# Substitutions in a nanobody designed against ferredoxin

Target, ferredoxin from Candidatus Collierbacteria: MSDPRLKRKFIVSIDPERCIGCGSCESISELIFKLNEKGVAEVRSQDGDDEDKLLAAQSCPTNAIKVVDLETGEVQWPKVKIQKGGEEGEE

Starting nanobody, numbered sequentially along the chain: QVQLVESGGGLVQPGGSLRLSCAASGSSSSQTVRGWYRQAPGKQRELVAHIFSSGYTNYADSVKGRFTISRDNAKNTVYLQMNSLKPEDTAVYYCNEISYSNYFDYDEDGGLYFSWGQGTQVTVSS

The two are predicted to dock like this:
Amino acid sequence: MSDPRLKRKFIVSIDPERCIGCGSCESISELIFKLNEKGVAEVRSQDGDDEDKLLAAQSCPTNAIKVVDLETGEVQWPKVKIQKGGEEGEE
Amino acid sequence: QVQLVESGGGLVQPGGSLRLSCAASGSSSSQTVRGWYRQAPGKQRELVAHIFSSGYTNYADSVKGRFTISRDNAKNTVYLQMNSLKPEDTAVYYCNEISYSNYFDYDEDGGLYFSWGQGTQVTVSS
Repeated sequence: MSDPRLKRKFIVSIDPERCIGCGSCESISELIFKLNEKGVAEVRSQDGDDEDKLLAAQSCPTNAIKVVDLETGEVQWPKVKIQKGGEEGEE
Repeated sequence: QVQLVESGGGLVQPGGSLRLSCAASGSSSSQTVRGWYRQAPGKQRELVAHIFSSGYTNYADSVKGRFTISRDNAKNTVYLQMNSLKPEDTAVYYCNEISYSNYFDYDEDGGLYFSWGQGTQVTVSS
């Protein structure tokens, strides 16, 4: 049964090529994330807390976790699209 | 590519019931969320209910306890049972399917893909 305070309106996905296997996502939520036998993070379930999904994505050192709002389709994390060979935002 | 067809809309009196159906055809992935949205005249489209492939359901607060989303996998059809209908439930009801992947990569978009039905009108009026 879901917690009434949980709103499962986010979907997470993982870029296995960006994942370095740090394990922070699994530490944040073993319901949602696990490291596979190659040390790469995988999504175990989408049934977890949206706050944990966002925290895991924000904590990922290589931005290997993407969070998307199911209701709107809008990317919640990362905040800036990362493109090969391109540059976005000057800092 | 999935195609979605809604049916079951109509005119009912307050306190009445309707059952909406959303039949899907074409190919879809096993990683989907099916749902119902509604849009009243002059308002933004809003979520009514989702059902995940795992069977987990989620409802808007305004319909919780009155509406039930369910799924018949053999018929590839999602239902919305609407009970205790109120005039404020009057809207066009759209079903959708959101296909997602648990992974994305550099060479792919990897995002959500939304498929929408054409909508069915529900009118609650005396």

Every structure and outcome here was computed, and none was measured.

## Step 1

The binder received Tyr56Ser in CDR2 and Tyr103Thr in CDR3. Tyr56 had packed against and hydrogen-bonded to target Arg8, and Tyr103 had rested on target Pro16.

Predicted affinity after these substitutions improved, and the variant became the parent, the best design so far and the base for further substitutions. Ser56 still touched target Arg8 and also hydrogen-bonded to Asp47, while Thr103 stayed on target Pro16. The binder's Thr57 backbone gained a hydrogen bond to target Arg8, suggesting that a smaller residue 56 let CDR2 settle closer.

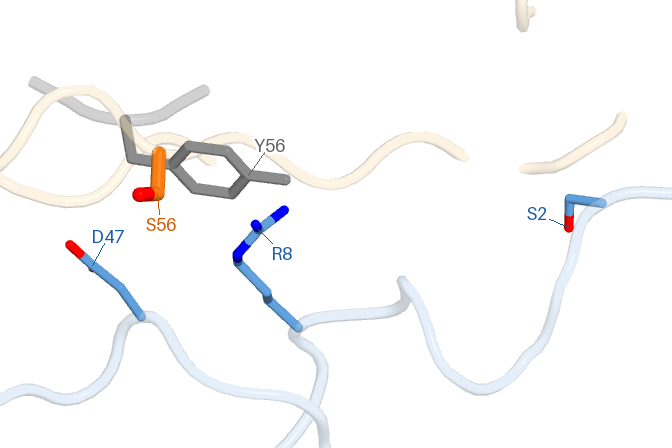
Tyr56Ser near target Ser2, Arg8 and Asp47, with the old side chain gray, the new one orange and target residues blue. These views use one predicted model apiece and draw its polar contacts as dashes; the text follows the consensus of the predictions, so the two can differ.

## Step 2

Asn58Asp was paired with Tyr100His. Binder Asn58 had touched target Arg8, and Tyr100 had lain against target Ile11 and Gln46.

The affinity prediction was a steep decline from the parent, which was kept. No reliable pose emerged. Histidine, smaller and more polar than tyrosine, may have covered target Ile11 poorly, although its effect was not isolated.

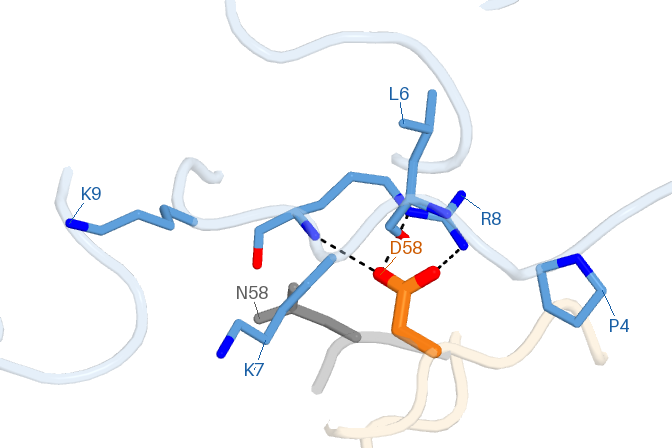
Asn58Asp near target Lys7, Arg8 and Lys9.

## Step 3

Tyr106Asn and Gly110Asp altered CDR3. Tyr106 had leaned on target Arg18 and made a backbone hydrogen bond to Asp15; the Gly110 backbone had bonded to target Lys66.

The pair weakened predicted binding and was dropped. Asn106 touched target Ile82, and Asp110 formed a salt bridge with target Lys66, which apparently did not repay the loss of the earlier contacts.

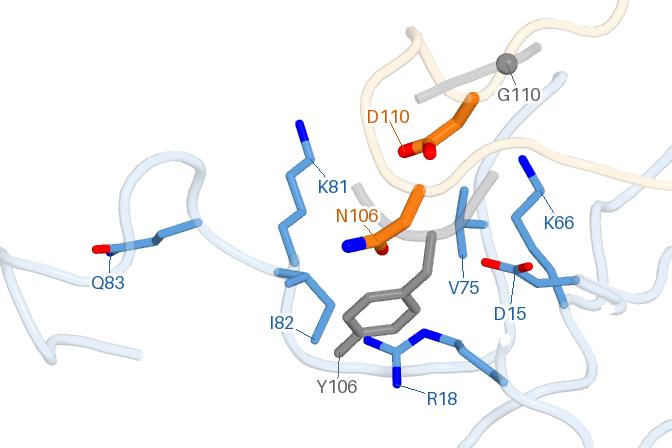
Tyr106Asn and Gly110Asp with target Asp15, Arg18, Lys66 and Ile82.

## Step 4

Val33Glu, in CDR1, accompanied Tyr100Lys. Binder Val33 had contacted target Leu70, and Tyr100 target Ile11 and Gln46.

Computationally, this binder bound far less favorably than the parent and was discarded. It could not be placed with confidence. Both substitutions put charges beside hydrophobic target residues, where shedding water would probably be costly.

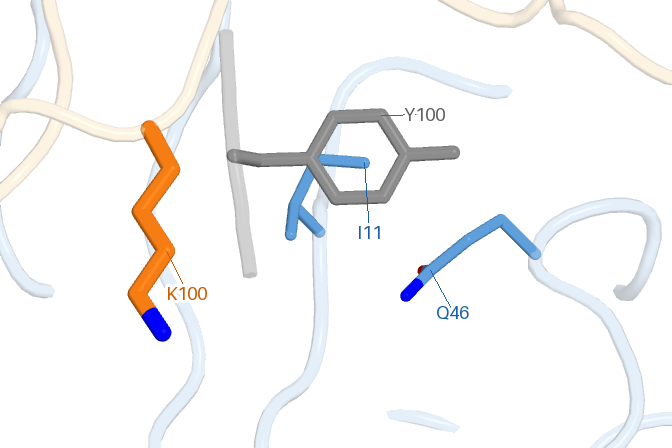
Tyr100Lys, laid onto the parent's pose, with target Ile11 and Gln46.

## Step 5

Tyr100Lys was next combined with Ser54Thr. Ser54, in CDR2, had hydrogen-bonded to target Asp47, while Tyr100 had covered target Ile11 and Gln46.

The variant was predicted to lose much affinity, so the parent stood. Its pose was unresolved. Because threonine retains a hydroxyl, the repeated loss of the aromatic ring seemed the likelier cause.

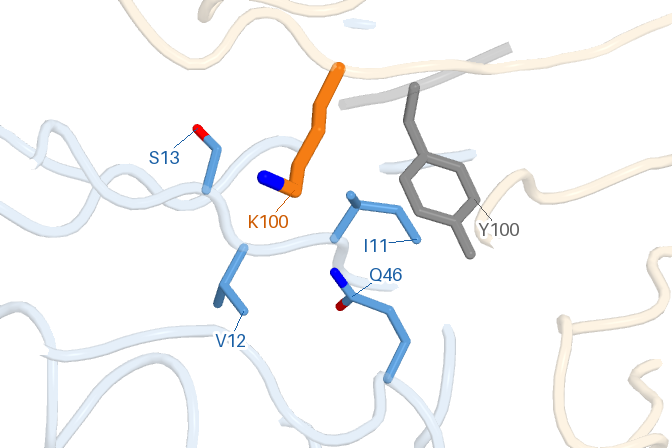
Tyr100Lys beside target Ile11, Val12, Ser13 and Gln46.

## Step 6

CDR3 received Tyr106Thr and Phe114Tyr. Tyr106 had engaged target Asp15 and Arg18, and Phe114 had rested on target Gly73.

With both engineered in, the binder was modelled as a tighter partner and became the parent. Tyr114 hydrogen-bonded to the backbone of target Leu70 and Gly73, and the Thr106 backbone to target Lys66. Binder Asp107 gained a salt bridge with target Arg18, and Asn58 touched target Lys7. Framework Tyr37 lost its contacts with target Leu70 and Glu71, and Leu47 its backbone bond to the latter. The added hydroxyl and a rearranged loop plausibly outweighed those losses.

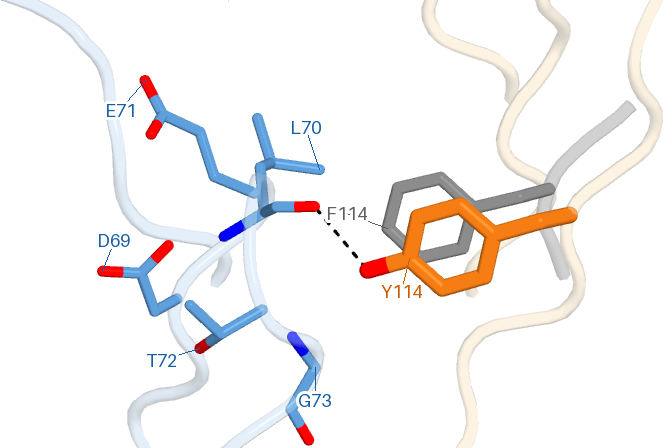
Phe114Tyr beside target Asp69 through Gly73.

## Step 7

The reversion Thr106Tyr came with Gly111Val. The binder's Thr106 backbone had bonded to target Lys66, whereas Gly111 had no lasting contact.

Computed affinity after these substitutions fell sharply, and the parent was retained. Tyr106 lay against target Arg18 and Ile82, and Val111 found no steady partner. Binder Leu47 regained its bond to target Glu71, but Asp107 lost its salt bridge and Asp105 approached the like-charged target Asp15. Tyrosine's bulk or valine's restricted backbone may have reshaped CDR3.

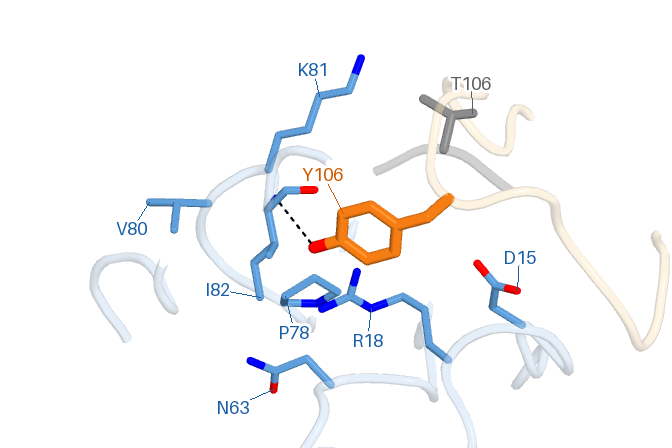
Thr106Tyr near target Asp15, Arg18 and Ile82.

## Step 8

Asn58Asp was tried with Gly111Val. Binder Asn58 had touched target Lys7, and Gly111 had made no stable contact.

The affinity estimate marked a large decline from the parent, and neither substitution was kept. There was no dependable pose to explain it. An aspartate near basic target residues looked reasonable, so perhaps CDR3 needed glycine's flexibility.

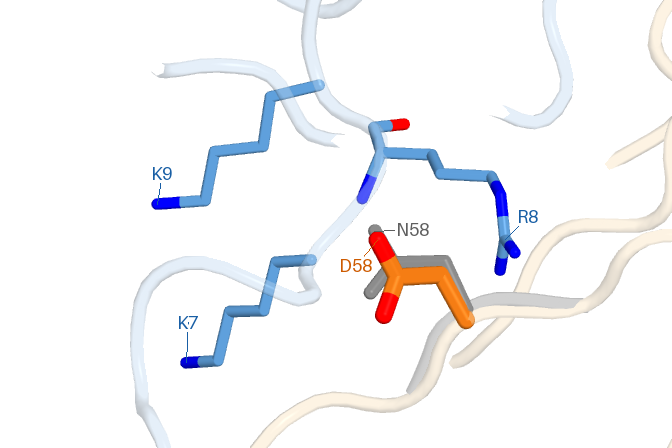
Asn58Asp, superposed on the parent's pose, with target Lys7, Arg8 and Lys9.

## Step 9

Ser101Asp joined Gly111Val in CDR3. Ser101 had only grazed target Val12 and Ser13, and Gly111 had lacked a regular partner.

The combination greatly weakened modelled binding and was set aside. The complex was again uncertain. Gly111Val was common to three large losses, hinting that a residue can matter through loop shape, though it was never tested alone.

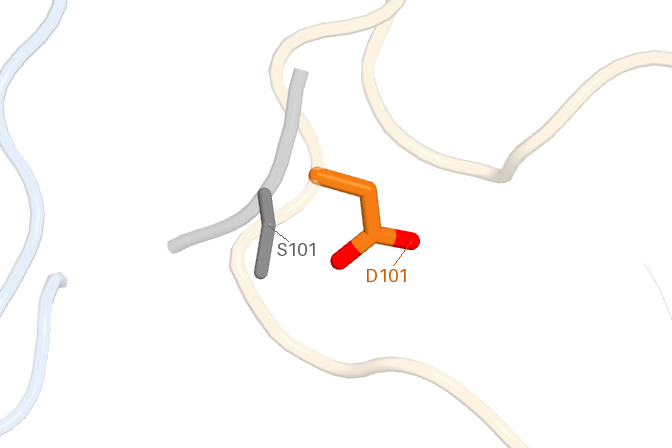
Ser101Asp, laid onto the parent's pose, with no target residue near enough to draw.

## Step 10

Ser30Thr and Asp109Glu each added a carbon. Ser30, in CDR1, had no persistent contact; the backbone of Asp109, in CDR3, had bonded to target Lys66.

In the computation, this binder bound less favorably than the parent, which stayed. Neither new residue held a contact. Binder Thr106 switched from target Lys66 to Asp15, binder Asp105 neared that same acid, and the salt bridge to target Arg18 disappeared. The longer glutamate may have displaced the loop.

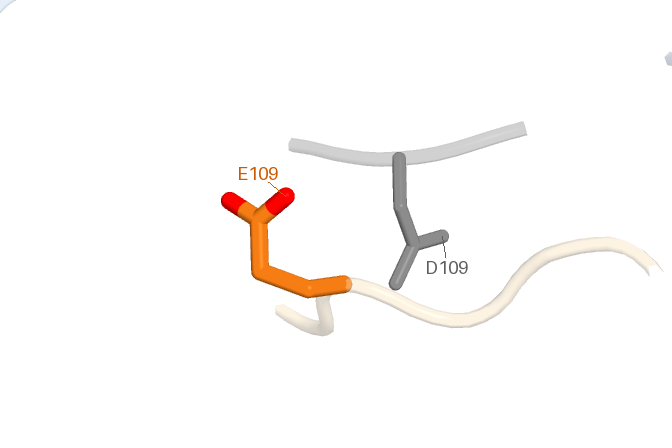
Asp109Glu, with the parent laid onto the new pose and no target residue near enough to draw.

## Step 11

Phe52Ser was combined with Thr106Tyr. Phe52, in CDR2, had packed against target Arg8 and Gln46, and the Thr106 backbone had bonded to target Lys66.

The variant was expected to lose a great deal of affinity and was not carried forward. No trustworthy pose was found. Earlier designs had docked with Tyr106, which cast more suspicion on removing the Phe52 ring.

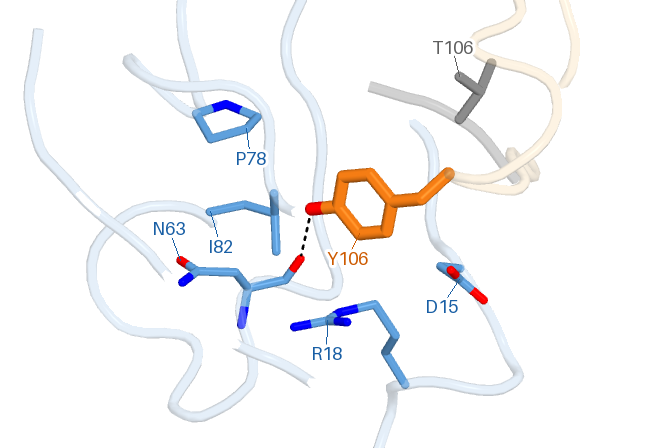
Thr106Tyr with target Asp15, Arg18, Asn63, Pro78 and Ile82.

## Step 12

The binder received Phe104Glu and Tyr114Lys. Phe104 had nestled among target Ser13, Ile14, Asp15, Arg18, Ala64, Ile65 and Lys66, pairing backbones with Ile14. Tyr114 had bonded to the backbone of target Leu70 and Gly73.

With these built in, the binder was a far looser predicted partner, and the parent remained. Its placement was unreliable. A carboxylate probably suited the phenyl ring's site poorly, especially beside target Asp15, and lysine may not have reproduced tyrosine's hydrogen bonds.

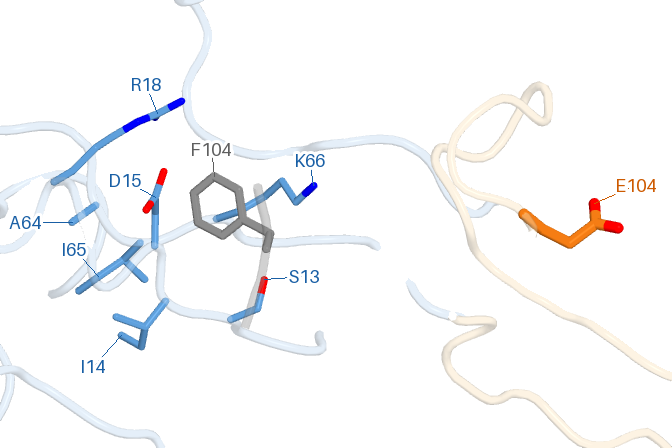
Phe104Glu, laid onto the parent's pose, among target Ile14, Asp15, Arg18 and Lys66.

## Step 13

Thr32Val accompanied Phe52Ser. Thr32, in CDR1, had no steady partner, while Phe52 had lain against target Arg8 and Gln46.

Predicted affinity after this pair was greatly reduced, and both were dropped. Val32 made no lasting contact, and Ser52 merely brushed target Asp47. The pose shifted, and CDR3 lost its backbone bonds to target Lys66 and its salt bridge to Arg18. The Phe52 ring may therefore have helped orient the whole binder.

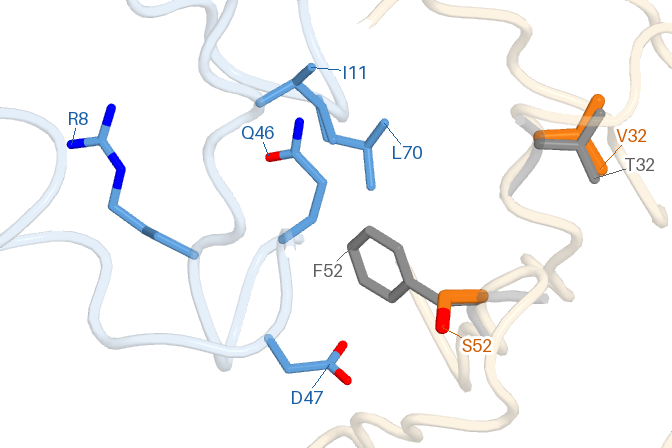
Phe52Ser and Thr32Val with target Arg8, Gln46, Asp47 and Leu70.

## Step 14

Tyr100Met and Asn102Gly changed CDR3. Tyr100 had covered target Ile11 and Gln46. Asn102 had paired backbones with target Ile14, touched Val43 and hydrogen-bonded to Gln46.

The computed affinity showed a severe decline from the parent, which was kept. No convincing complex formed. Methionine lacks a flat ring, and glycine removed the amide and may have loosened the backbone pairing; either could have been responsible.

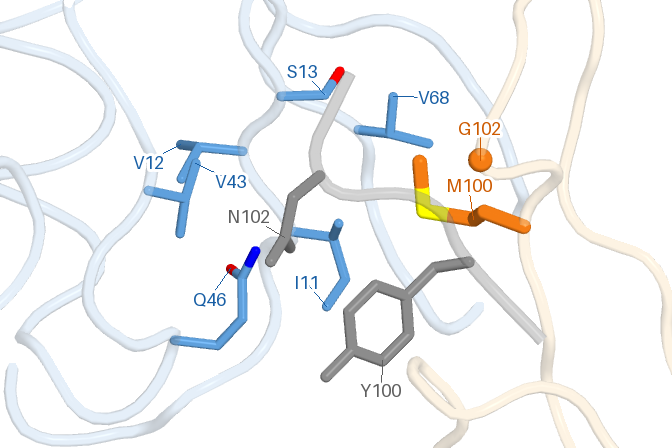
Tyr100Met and Asn102Gly, laid onto the parent's pose, with target Ile11, Val43 and Gln46.

## Step 15

Ser56Gly was paired with Asp107Glu. Binder Ser56 had hydrogen-bonded to target Asp47, and Asp107 had formed the salt bridge with target Arg18.

The pair improved predicted binding, giving a new parent. Glu107 kept the bridge and also reached target Pro78, while Gly56 only skimmed target Arg8 and Asp47. Backbone hydrogen bonds returned from binder Thr57 to target Arg8 and from binder Leu47 to target Glu71, although Asn58 left target Lys7. Glutamate's reach, glycine's freedom or both may have helped.

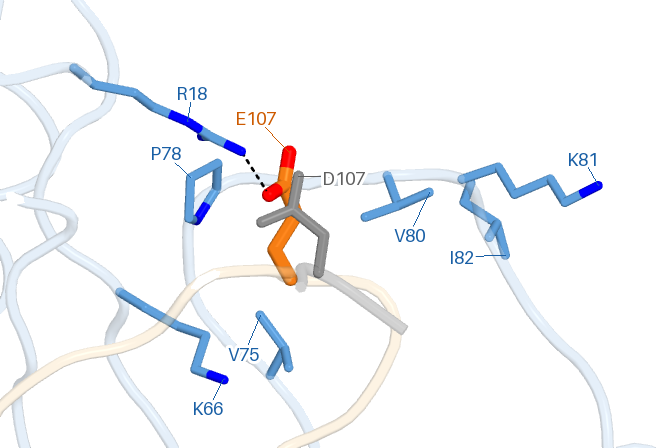
Asp107Glu near target Arg18, Lys66 and Pro78.

## Step 16

Phe104Tyr and Leu112Phe enlarged two CDR3 side chains. Phe104 had occupied the site around target Ile14 and Ile65, and Leu112 had touched target Val68 and Leu70.

Computationally, this binder bound much less favorably than the parent and was rejected. Tyr104 kept the backbone pairing but lost target Arg18, Ala64 and Ile65; Phe112 exchanged target Leu70 for Ile11. Binder Thr106 and Glu107 also lost their contacts. One or both sites probably lacked room for the added bulk.

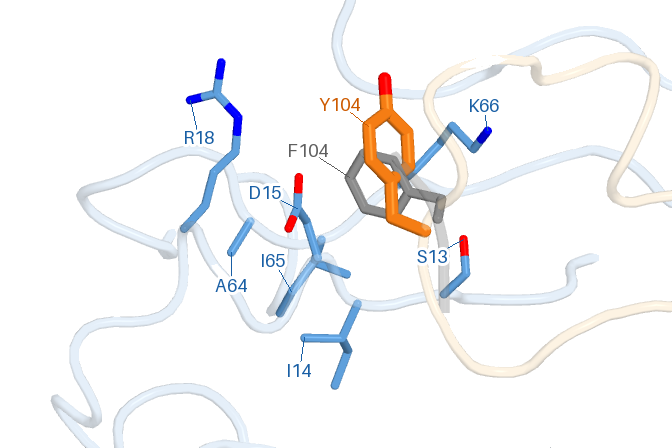
Phe104Tyr among target Ile14, Arg18, Ala64, Ile65 and Lys66.

## Step 17

Gly56Phe came with Tyr100Ile. Binder Gly56 had lightly touched target Arg8 and Asp47, and Tyr100 had rested on target Ile11 and Gln46.

The variant was predicted to lose affinity heavily, leaving the parent in place. Its binding mode was uncertain. Phenylalanine may have crowded CDR2, or branched isoleucine, though hydrophobic, may have been a poor stand-in for tyrosine.

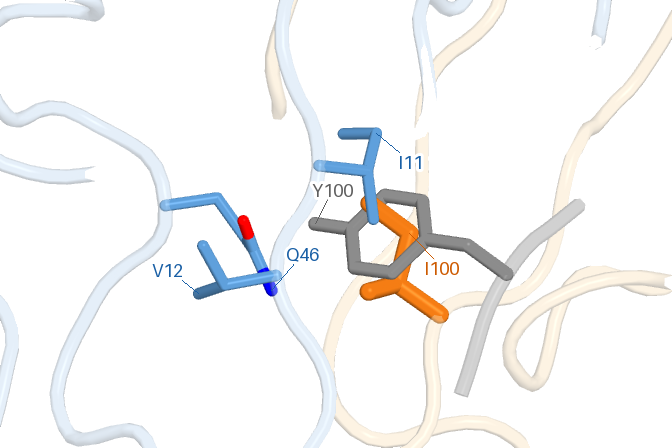
Tyr100Ile beside target Ile11, Val12 and Gln46.

## Step 18

Asn58Ser was tried with Phe104Leu. Binder Asn58 had contacted target Arg8, and Phe104 had spanned the target segments around Ile14 and Ile65.

With both introduced, the binder was modelled as a much looser partner and was discarded. Ser58 still touched target Arg8. Leu104 preserved the backbone pairing but packed only against target Asp15 and Lys66. Binder Thr106 lost its bond to target Lys66, and Glu107 left target Pro78. Leucine probably underfilled the site.

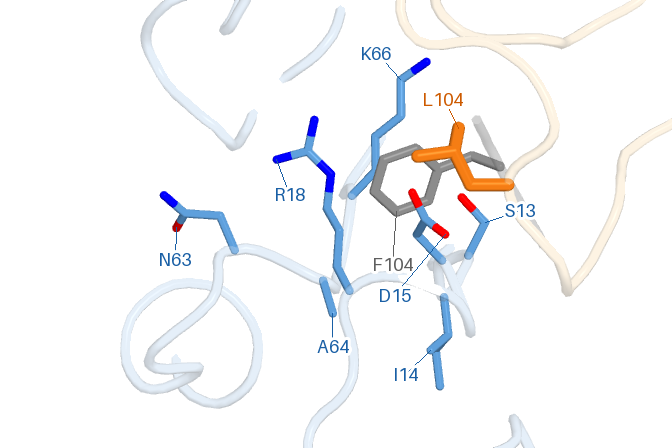
Phe104Leu among target Ser13, Ile14, Asp15, Ala64 and Lys66.

## Step 19

Asp109Glu and Gly110Asp changed neighbors in CDR3. The Asp109 backbone had bonded to target Lys66, and Gly110 had grazed target Lys66, Val68, Gly73 and Val75.

Modelled affinity after these substitutions was reduced, and the parent stood. Glu109 held no contact, and Asp110 scarcely reached target Lys66. As in step 10, binder Thr106 and Asp105 moved toward target Asp15 and the salt bridge to target Arg18 broke; here Phe104 also left that arginine. The recurrence pointed to the shared Asp109Glu.

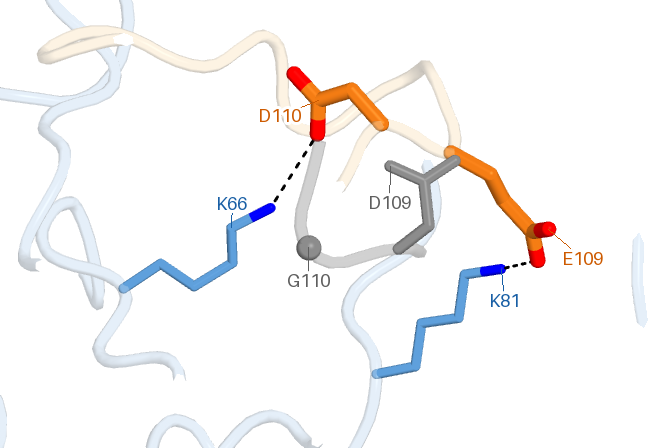
Gly110Asp and Asp109Glu near target Lys66 and Lys81, with the parent laid onto the new pose.

## The resulting design

The best design came from step 15: QVQLVESGGGLVQPGGSLRLSCAASGSSSSQTVRGWYRQAPGKQRELVAHIFSSGGTNYADSVKGRFTISRDNAKNTVYLQMNSLKPEDTAVYYCNEISYSNTFDTEEDGGLYYSWGQGTQVTVSS

It differed from the start by Tyr56Gly, Tyr103Thr, Tyr106Thr, Asp107Glu and Phe114Tyr. Its predicted binding was far better, and its interface was confidently modelled.

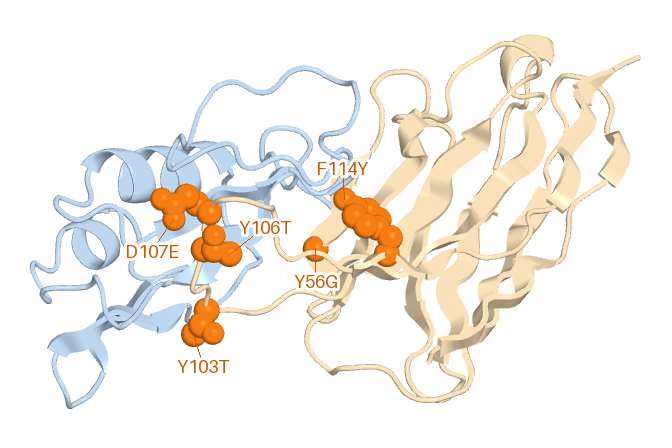
The final complex, with the target pale blue, the binder pale orange and side chains that differ from the start as orange spheres.

## What this target wants from a binder

The predictions favored an interface carried by the binder's CDR3: Tyr100 over target Ile11, the Asn102 amide at target Gln46, and Phe104 between the target segments around Ile14 and Ile65. Binder Asn102 and Phe104 both paired backbones with target Ile14. Binder Val33, His50, Phe52, Ile98 and Leu112 gave target Leu70 a largely hydrophobic surround, with the Phe52 ring also reaching target Arg8 and Gln46.

Around that core, the favored binders had a small residue at 56, threonines at 103 and 106, an acid at 107 facing target Arg18, and a tyrosine at 114 bonding to the target backbone.

The predictions disfavored variants that replaced the binder's rings at 52, 100 or 104, even conservatively, gave up Gly110 or Gly111, lengthened Asp109, or brought Asp105 near target Asp15. Because every step changed two residues, these single-position preferences remained inferences.